Reading a nanobody interface on an antibiotic biosynthesis monooxygenase

The nanobody covers a mostly helical surface of an antibiotic biosynthesis monooxygenase from Zetaproteobacteria bacterium. Small and hydrophobic residues line part of this surface, with charged side chains around them. All the structures and outcomes here come from computer prediction and an assessment of the modelled interface, and none is measured.

Target sequence: MPFTGYSAGTGEMLAMVISTLRIFTTPKSRSEVLGMLTAQVGPTRVQPGCLGCDLYRDVEDPGAITLVEEWESQAALDLRLRSEDYRSVLAAIELSREHPVIHFDTVIRRAGLEVVASARA

Starting nanobody: EVQLVESGGGVVQPGGSLRLSCAASGSISSANVMAWYRQAPGKQRELVALILKSGATLSADSVKGRFTISRVNAKDTVYLQMNSLRPEDTALYYCYMFFANDEFEAAYWGQGTLVTVSS

The predicted pose of the binder on its target:
Amino acid sequence: MPFTGYSAGTGEMLAMVISTLRIFTTPKSRSEVLGMLTAQVGPTRVQPGCLGCDLYRDVEDPGAITLVEEWESQAALDLRLRSEDYRSVLAAIELSREHPVIHFDTVIRRAGLEVVASARA
Amino acid sequence: EVQLVESGGGVVQPGGSLRLSCAASGSISSANVMAWYRQAPGKQRELVALILKSGATLSADSVKGRFTISRVNAKDTVYLQMNSLRPEDTALYYCYMFFANDEFEAAYWGQGTLVTVSS
Repeated sequence: MPFTGYSAGTGEMLAMVISTLRIFTTPKSRSEVLGMLTAQVGPTRVQPGCLGCDLYRDVEDPGAITLVEEWESQAALDLRLRSEDYRSVLAAIELSREHPVIHFDTVIRRAGLEVVASARA
Repeated sequence: EVQLVESGGGVVQPGGSLRLSCAASGSISSANVMAWYRQAPGKQRELVALILKSGATLSADSVKGRFTISRVNAKDTVYLQMNSLRPEDTALYYCYMFFANDEFEAAYWGQGTLVTVSS
């Protein structure tokens, strides 16, 4: 099926993939996880195929840290996941108090504020 | 504000050794993460090794067994001992420090020190 913002019908179908990783830290490990992931943001943003990389903290759970990465294709994401730099992400996961939540979402459609306007009509 | 100054880079033949130093302008005893990154010409900056406040370390597979990161808090200095150097280790090496307490969080990068491994 075609998807908004991506080419179709050329024999190459590129689906953007979003990686969302939420790590649950302890008070002892939080600063270490932040430091390890903060060092990742800049280098990741300039990797081929990276469309975005952002690190977030949960206002209501200060131990929850979320790393969101946007990749132009599954192939680009796979290179990221195999990289030496990703080992520091895996090490940060090992410091968490419980299993992390991680999702890889293939984007079939992206829409903007028009969705809100449509719903309120 | 903390400043990080790397030194110890230079030109060395394959198989040689170098010891890089990263001197901090303030105490590193509270630093949660200290690390060495490198960037070769035309390539992305990559992690070489990191050391946590606890003393736990992580190294890239490409340098494992050859490079050792250490920190000496009394000297406010982090070291990278580089043995069995190879031409592919040629790069600008950067020091990284991350510090957080209840009031603030800060990341610091040094200016880098050049290591050239050539015959």

Residues are numbered sequentially along each chain, without an antibody numbering scheme. Each round makes one replacement in the nanobody and compares it with the current lead, the best design up to that point.

Round 1. What does L50W, in CDR2, do to the starting design? Result: Predicted binding is far weaker. The nanobody's L50 rests against target M36, a natural pairing of hydrophobic side chains. With tryptophan there, the model cannot place the nanobody reliably. The large, rigid ring system probably needs more room than this spot offers. The starting design remains the current lead.

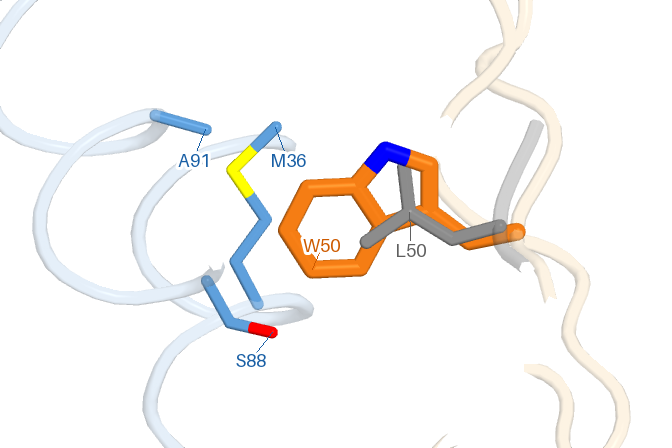
L50W near target M36, S88 and A91, with the old side chain in gray, the new one in orange and target residues in blue. Here and below, any dashes link polar atoms that lie close in one sampled model; only those that persist from model to model count as bonds in the text.

Round 2. How does E105L, in CDR3, compare? Result: It ranks worse. The glutamate forms a salt bridge with target R57, whereas leucine has no charge to offer and only grazes target L34. Elsewhere, the nanobody's D61 loses its backbone hydrogen bond to target E84, though it also escapes that residue's like charge. The missing salt bridge is the likeliest cost, and E105 stays.

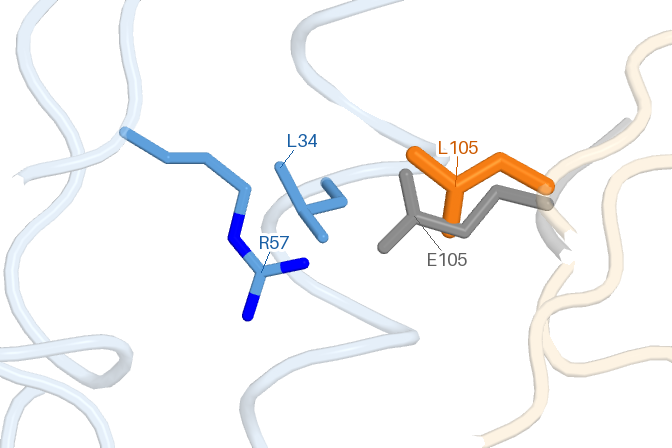
E105L with target L34 and R57.

Round 3. What follows from S59M, in CDR2? Result: Predicted binding is about the same. The serine's backbone hydrogen bond to target R87 gives way to a glancing contact, and the nanobody's neighboring A60 comes off target E84. These contacts seem to contribute little, or their loss is offset in some way that is not apparent. The replacement is not kept.

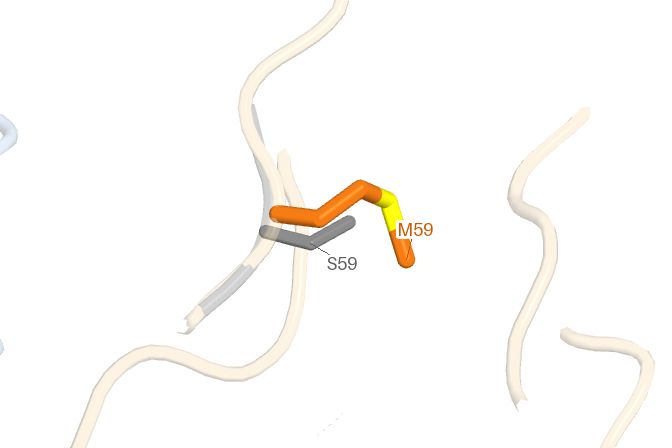
S59M, with no target residue close enough to be drawn.

Round 4. What is the effect of F98L, in CDR3? Result: It is predicted to weaken binding greatly. The phenylalanine lies against target L34, G35 and T38, where glycine's lack of a side chain lets a flat ring approach the helix closely. The leucine variant yields no dependable binding arrangement. Leucine is also hydrophobic, so the size and shape of the ring probably matter. F98 is retained.

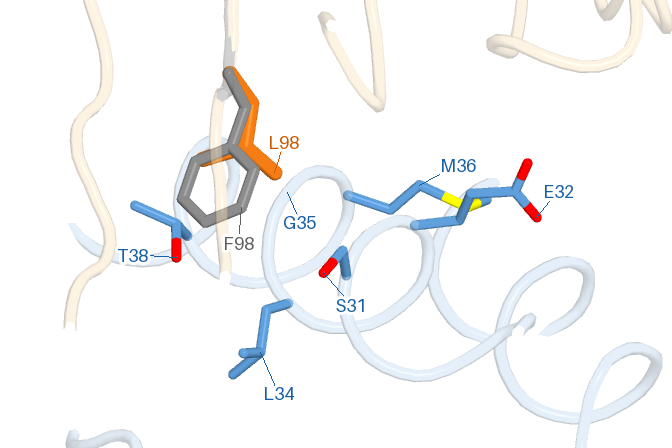
F98L, laid onto the earlier design's pose, with target residues including L34, G35 and T38.

Round 5. How does the design respond to S59T, in CDR2? Result: Its ranking is essentially unchanged. Threonine keeps a hydroxyl and adds a methyl group, yet the backbone hydrogen bond to target R87 still fades to a faint touch. As with methionine, this suggests that the bond is dispensable. The current lead keeps its serine.

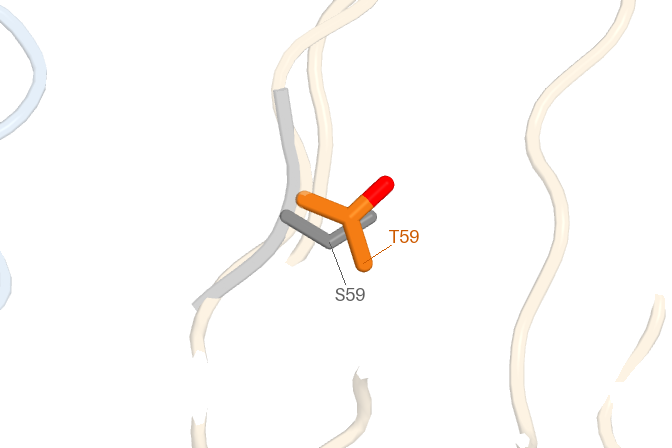
S59T, with no target residue near enough to appear.

Round 6. What happens with E103D, in CDR3? Result: Predicted binding holds about level. Neither the glutamate nor the aspartate makes a lasting contact with the target. Shortening a side chain outside the interface while keeping its charge would be expected to do little. The replacement is not carried forward.

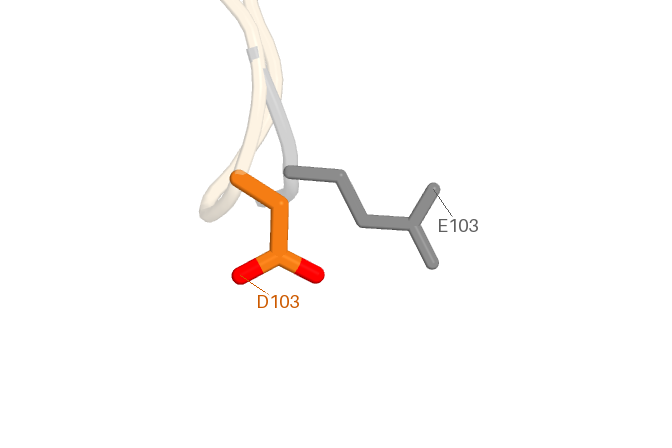
E103D, with no target residue within drawing range.

Round 7. Where does Y96V, at the base of CDR3, rank? Result: It ranks far worse. The tyrosine packs against target G35 and A39 and hydrogen bonds to their backbone, which these small residues leave accessible. Valine is much shorter and has no polar tip, so it can probably supply neither interaction. The variant's position on the target becomes uncertain, and Y96 stays.

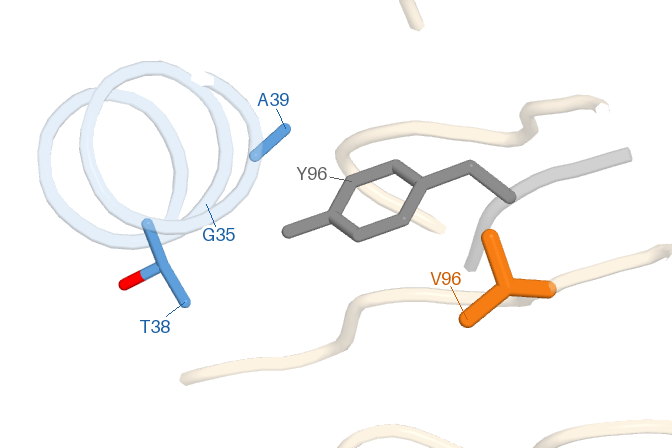
Y96V with target G35, T38 and A39.

Round 8. And what of Y96F, at the same position? Result: Predicted binding is much weaker here too, with no trustworthy model of the complex. Phenylalanine keeps the ring that lies against target G35 and A39 and lacks only the hydroxyl. Together with the valine result, this points to the hydroxyl's bonding with the target backbone as a key part of what tyrosine provides. The starting design is still the current lead.

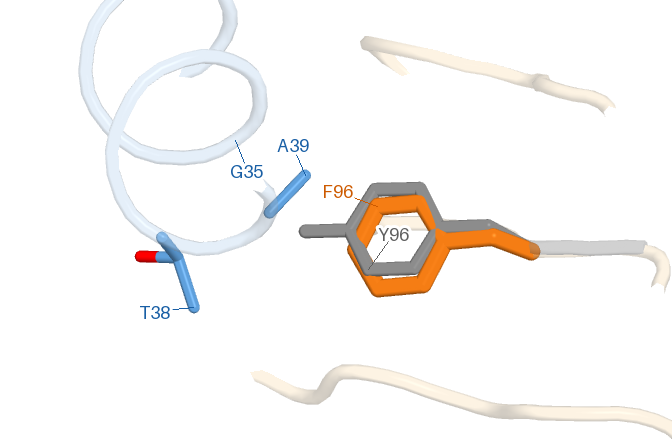
Y96F beside target G35, T38 and A39.

Round 9. What does L58N, in CDR2, bring? Result: It is predicted to weaken binding sharply. The leucine packs against target R87 and S88, and with asparagine the nanobody has no well-defined placement. Although both target residues are polar, their carbon atoms can support a hydrophobic neighbor. An amide of similar size probably gives up that packing without finding good hydrogen bonds in return. L58 is kept.

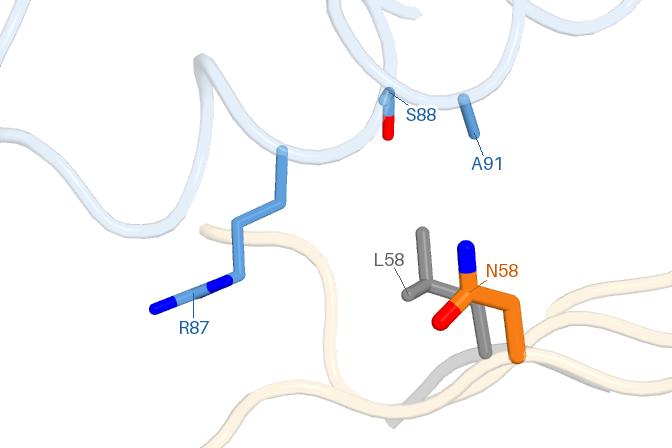
L58N with target R87, S88 and A91.

Round 10. How does L52N, also in CDR2, fare? Result: The variant ranks much worse. The leucine sits against target E32 and M36, and the asparagine variant cannot be positioned with confidence. Methionine and the carbon stretch of a glutamate suit a nonpolar partner, whereas an amide would probably pay a price for leaving water to lie there. The current lead is unchanged.

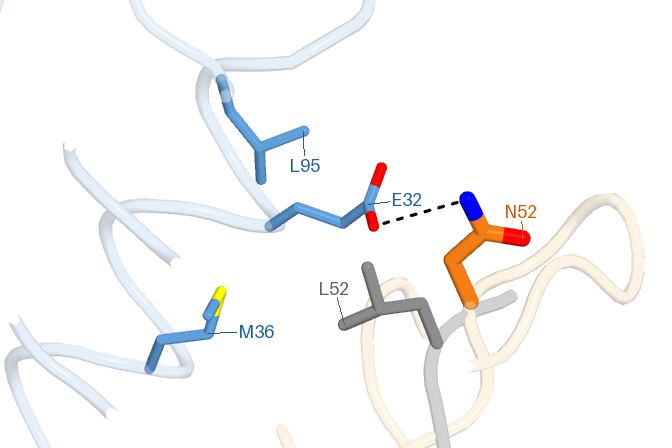
L52N with target E32, M36 and L95.

Round 11. What is the effect of A56Y, in CDR2? Result: It is predicted to strengthen binding. The alanine has no steady contact with the target, while the longer tyrosine just reaches target A91. Nearby, the nanobody's S54 gains hydrogen bonds to target E32, including one involving backbone. Since the ring's own contact is light, some of the benefit may come from the loop settling differently. The A56Y design becomes the current lead.

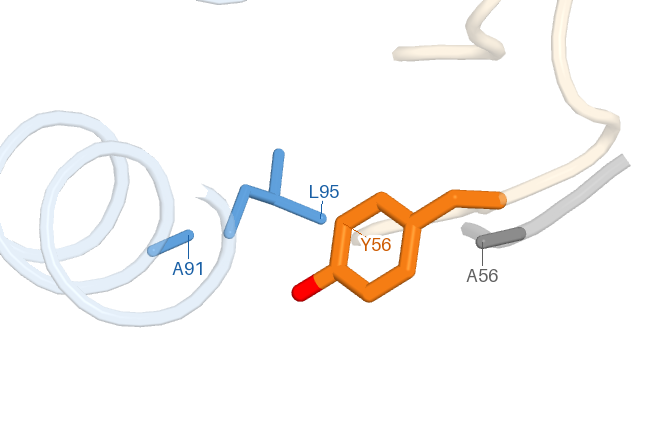
A56Y with target A91 and L95.

Round 12. With Y56 in place, what does F98I do in CDR3? Result: Predicted binding is far weaker. The phenylalanine covers target L34, G35 and T38, and isoleucine produces no convincing bound arrangement. Like leucine, it is hydrophobic but branched and smaller, and it probably cannot reproduce the ring's broad contact with the helix. The current lead keeps F98.

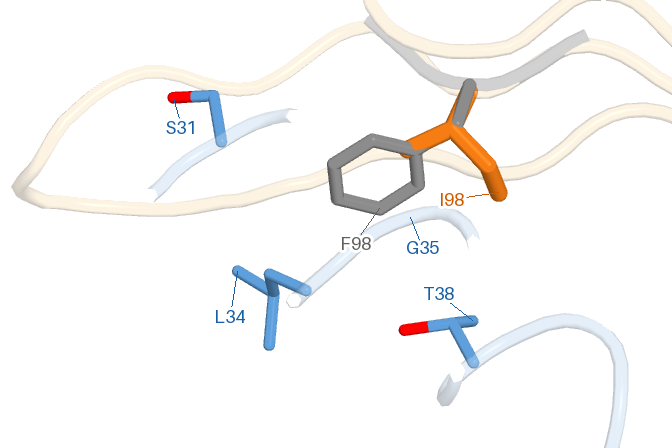
F98I, laid onto the earlier design's pose, with target S31, L34, G35 and T38.

Round 13. How does A100I, in CDR3, compare with the current lead? Result: It ranks far worse. The alanine only brushes target S31, and isoleucine packs against it more fully. However, the nanobody's E105 loses its packing on target L34, and its framework residue W109 comes away from target A39. The added bulk may shift CDR3 and its surroundings, so that a local gain costs more elsewhere. A100 stays.

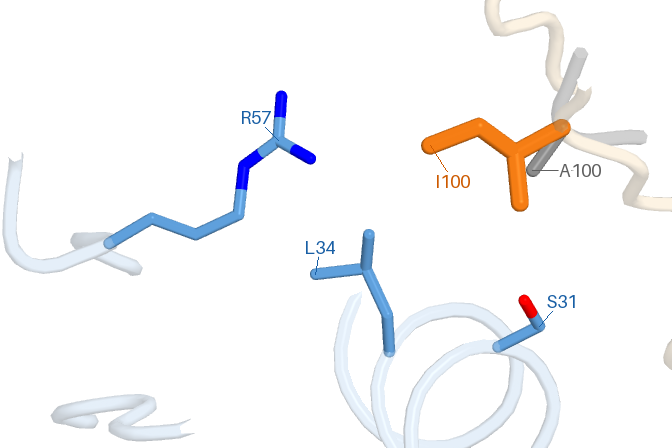
A100I with target S31, L34 and R57.

Round 14. What comes of N32V, in CDR1? Result: Predicted binding is stronger. Valine packs against target S31 and E32, just as asparagine does. Farther away, the nanobody's framework Q44 gains a hydrogen bond to target Q47 and packing on target P48, while its L50 loses touch with target M36. A compact nonpolar side chain may suit a spot where the amide only packs, but the contacts do not settle the cause. N32V joins A56Y in the current lead.

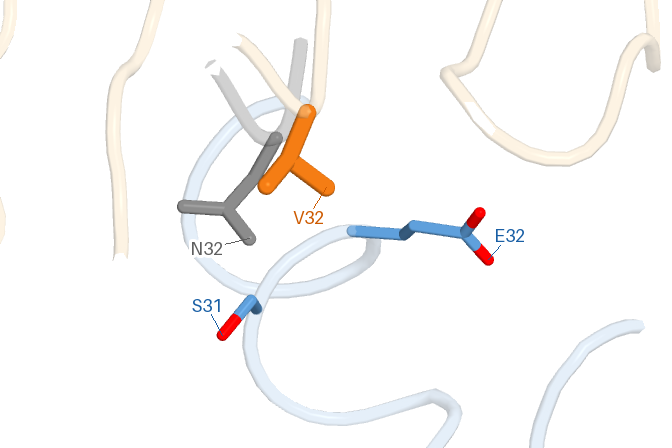
N32V with target S31 and E32.

Round 15. What happens when L52F is made in CDR2? Result: It is predicted to weaken binding. Phenylalanine keeps the leucine's contacts with target E32 and M36 and also reaches target L95. The nanobody gains packing from E46 to target E84, from L50 to target M36 and from Y96 to target G35. Against this, its V33 leaves target M36, its Q44 leaves target P48, and its L47 loses a backbone hydrogen bond to target D85. The larger ring seems to nudge the whole nanobody into a less favorable fit, and L52 is retained.

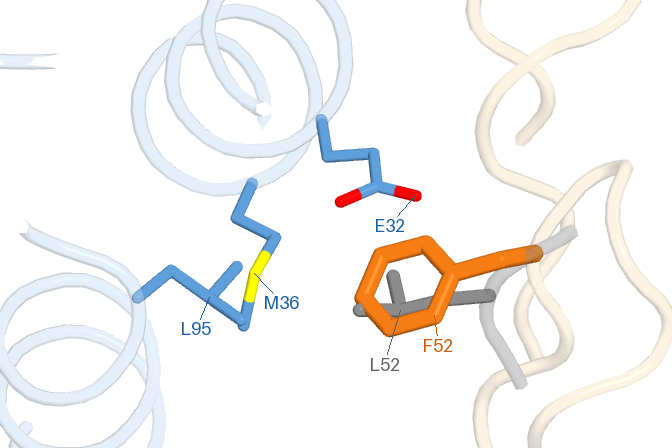
L52F with target E32, M36 and L95.

Round 16. Where does F98Q, in CDR3, rank? Result: It ranks much worse, and the model finds no reliable way to seat the nanobody. Glutamine has reasonable reach, but it puts a flexible, polar side chain where the ring meets target L34, G35 and T38. It probably supplies neither the shape nor the nonpolar surface that this patch favors. The replacement is dropped.

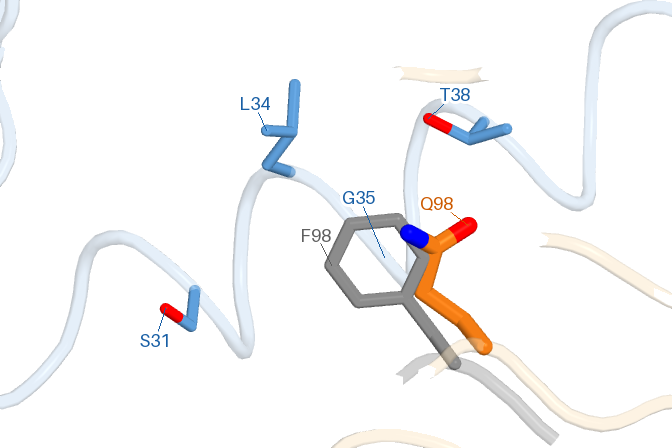
F98Q with target S31, L34, G35 and T38.

Round 17. What does F98D do at the same position? Result: Predicted binding is again far weaker, with the bound arrangement left in doubt. Aspartate is short and charged, and target L34, G35 and T38 offer it no opposite charge. Burying it would probably be costly, though loss of the aromatic ring is the feature shared by every replacement tried here. The current lead stands.

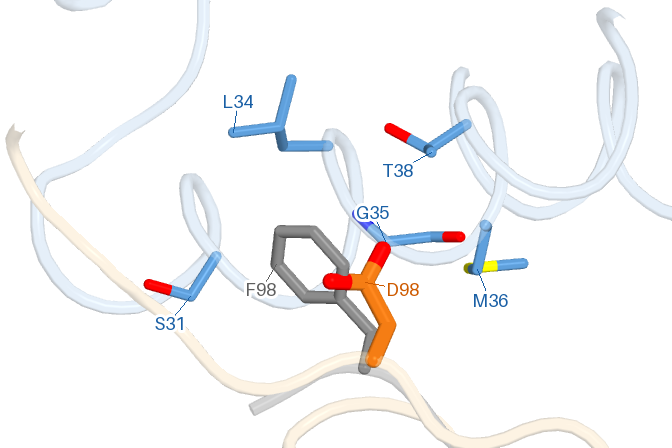
F98D, laid onto the earlier design's pose, with target residues including L34, G35 and T38.

Round 18. How does S59Y, in CDR2, fare? Result: Predicted binding is roughly unchanged. The serine's backbone hydrogen bond to target R87 is again reduced to a marginal contact. Methionine, threonine and tyrosine differ widely yet rank alike, which suggests that this side chain lies largely clear of the target. The serine remains.

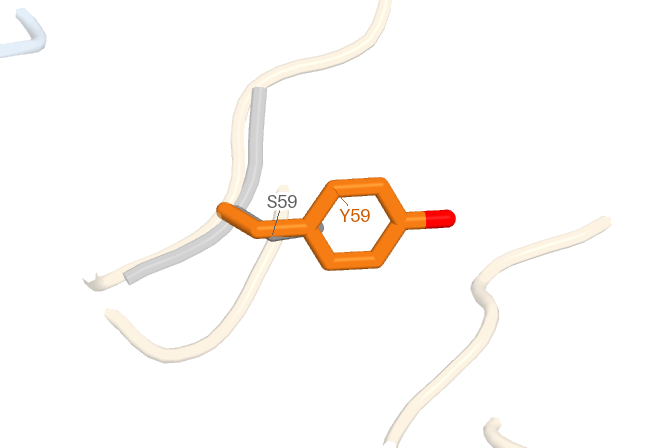
S59Y, with no target residue close enough to be shown.

The best design overall carries N32V and A56Y. It ranks far better than the starting nanobody, and its interface is predicted with confidence.

Final nanobody: EVQLVESGGGVVQPGGSLRLSCAASGSISSAVVMAWYRQAPGKQRELVALILKSGYTLSADSVKGRFTISRVNAKDTVYLQMNSLRPEDTALYYCYMFFANDEFEAAYWGQGTLVTVSS

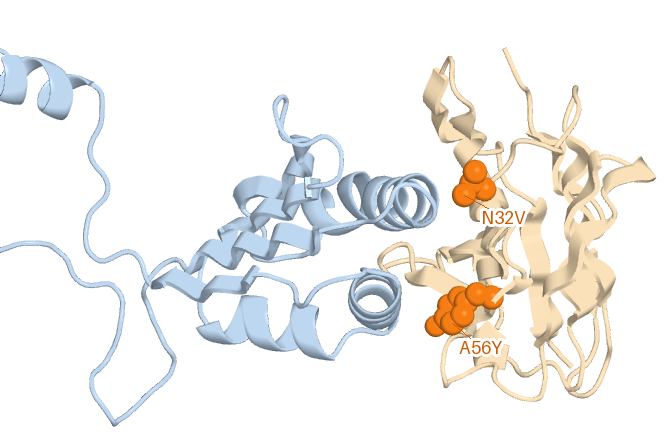
The whole final complex, with the target in pale blue, the nanobody in pale orange and the side chains that differ from the start as orange spheres.

What does this target want from a binder? The predictions favor close packing along the target helix from S31 to A39, led by aromatic residues in the nanobody's CDR3. Position 98 is best served by phenylalanine over target L34, G35 and T38. Position 96 favors tyrosine, hydroxyl included, which in the final model bonds to the backbone of target G35 and packs against target A39.

In CDR2, the predictions favor leucine at position 52, against target E32 and M36, and at position 58, against target R87 and S88. Around this core they prefer tyrosine at nanobody position 56, reaching target A91, valine at position 32, beside target S31 and E32, and glutamate at position 105, paired with target R57. Nanobody position 59 tolerates varied side chains, and position 103 accepts either acidic residue.

The predictions argue against removing the ring at nanobody position 98, the hydroxyl at 96 or the charge at 105, and against polar asparagine at 52 or 58. They also disfavor the bulkier side chains tried at 50, 52 and 100. Added size helps at position 56, which starts out clear of the target, but where the nanobody already touches, a new contact can come at the expense of the wider fit.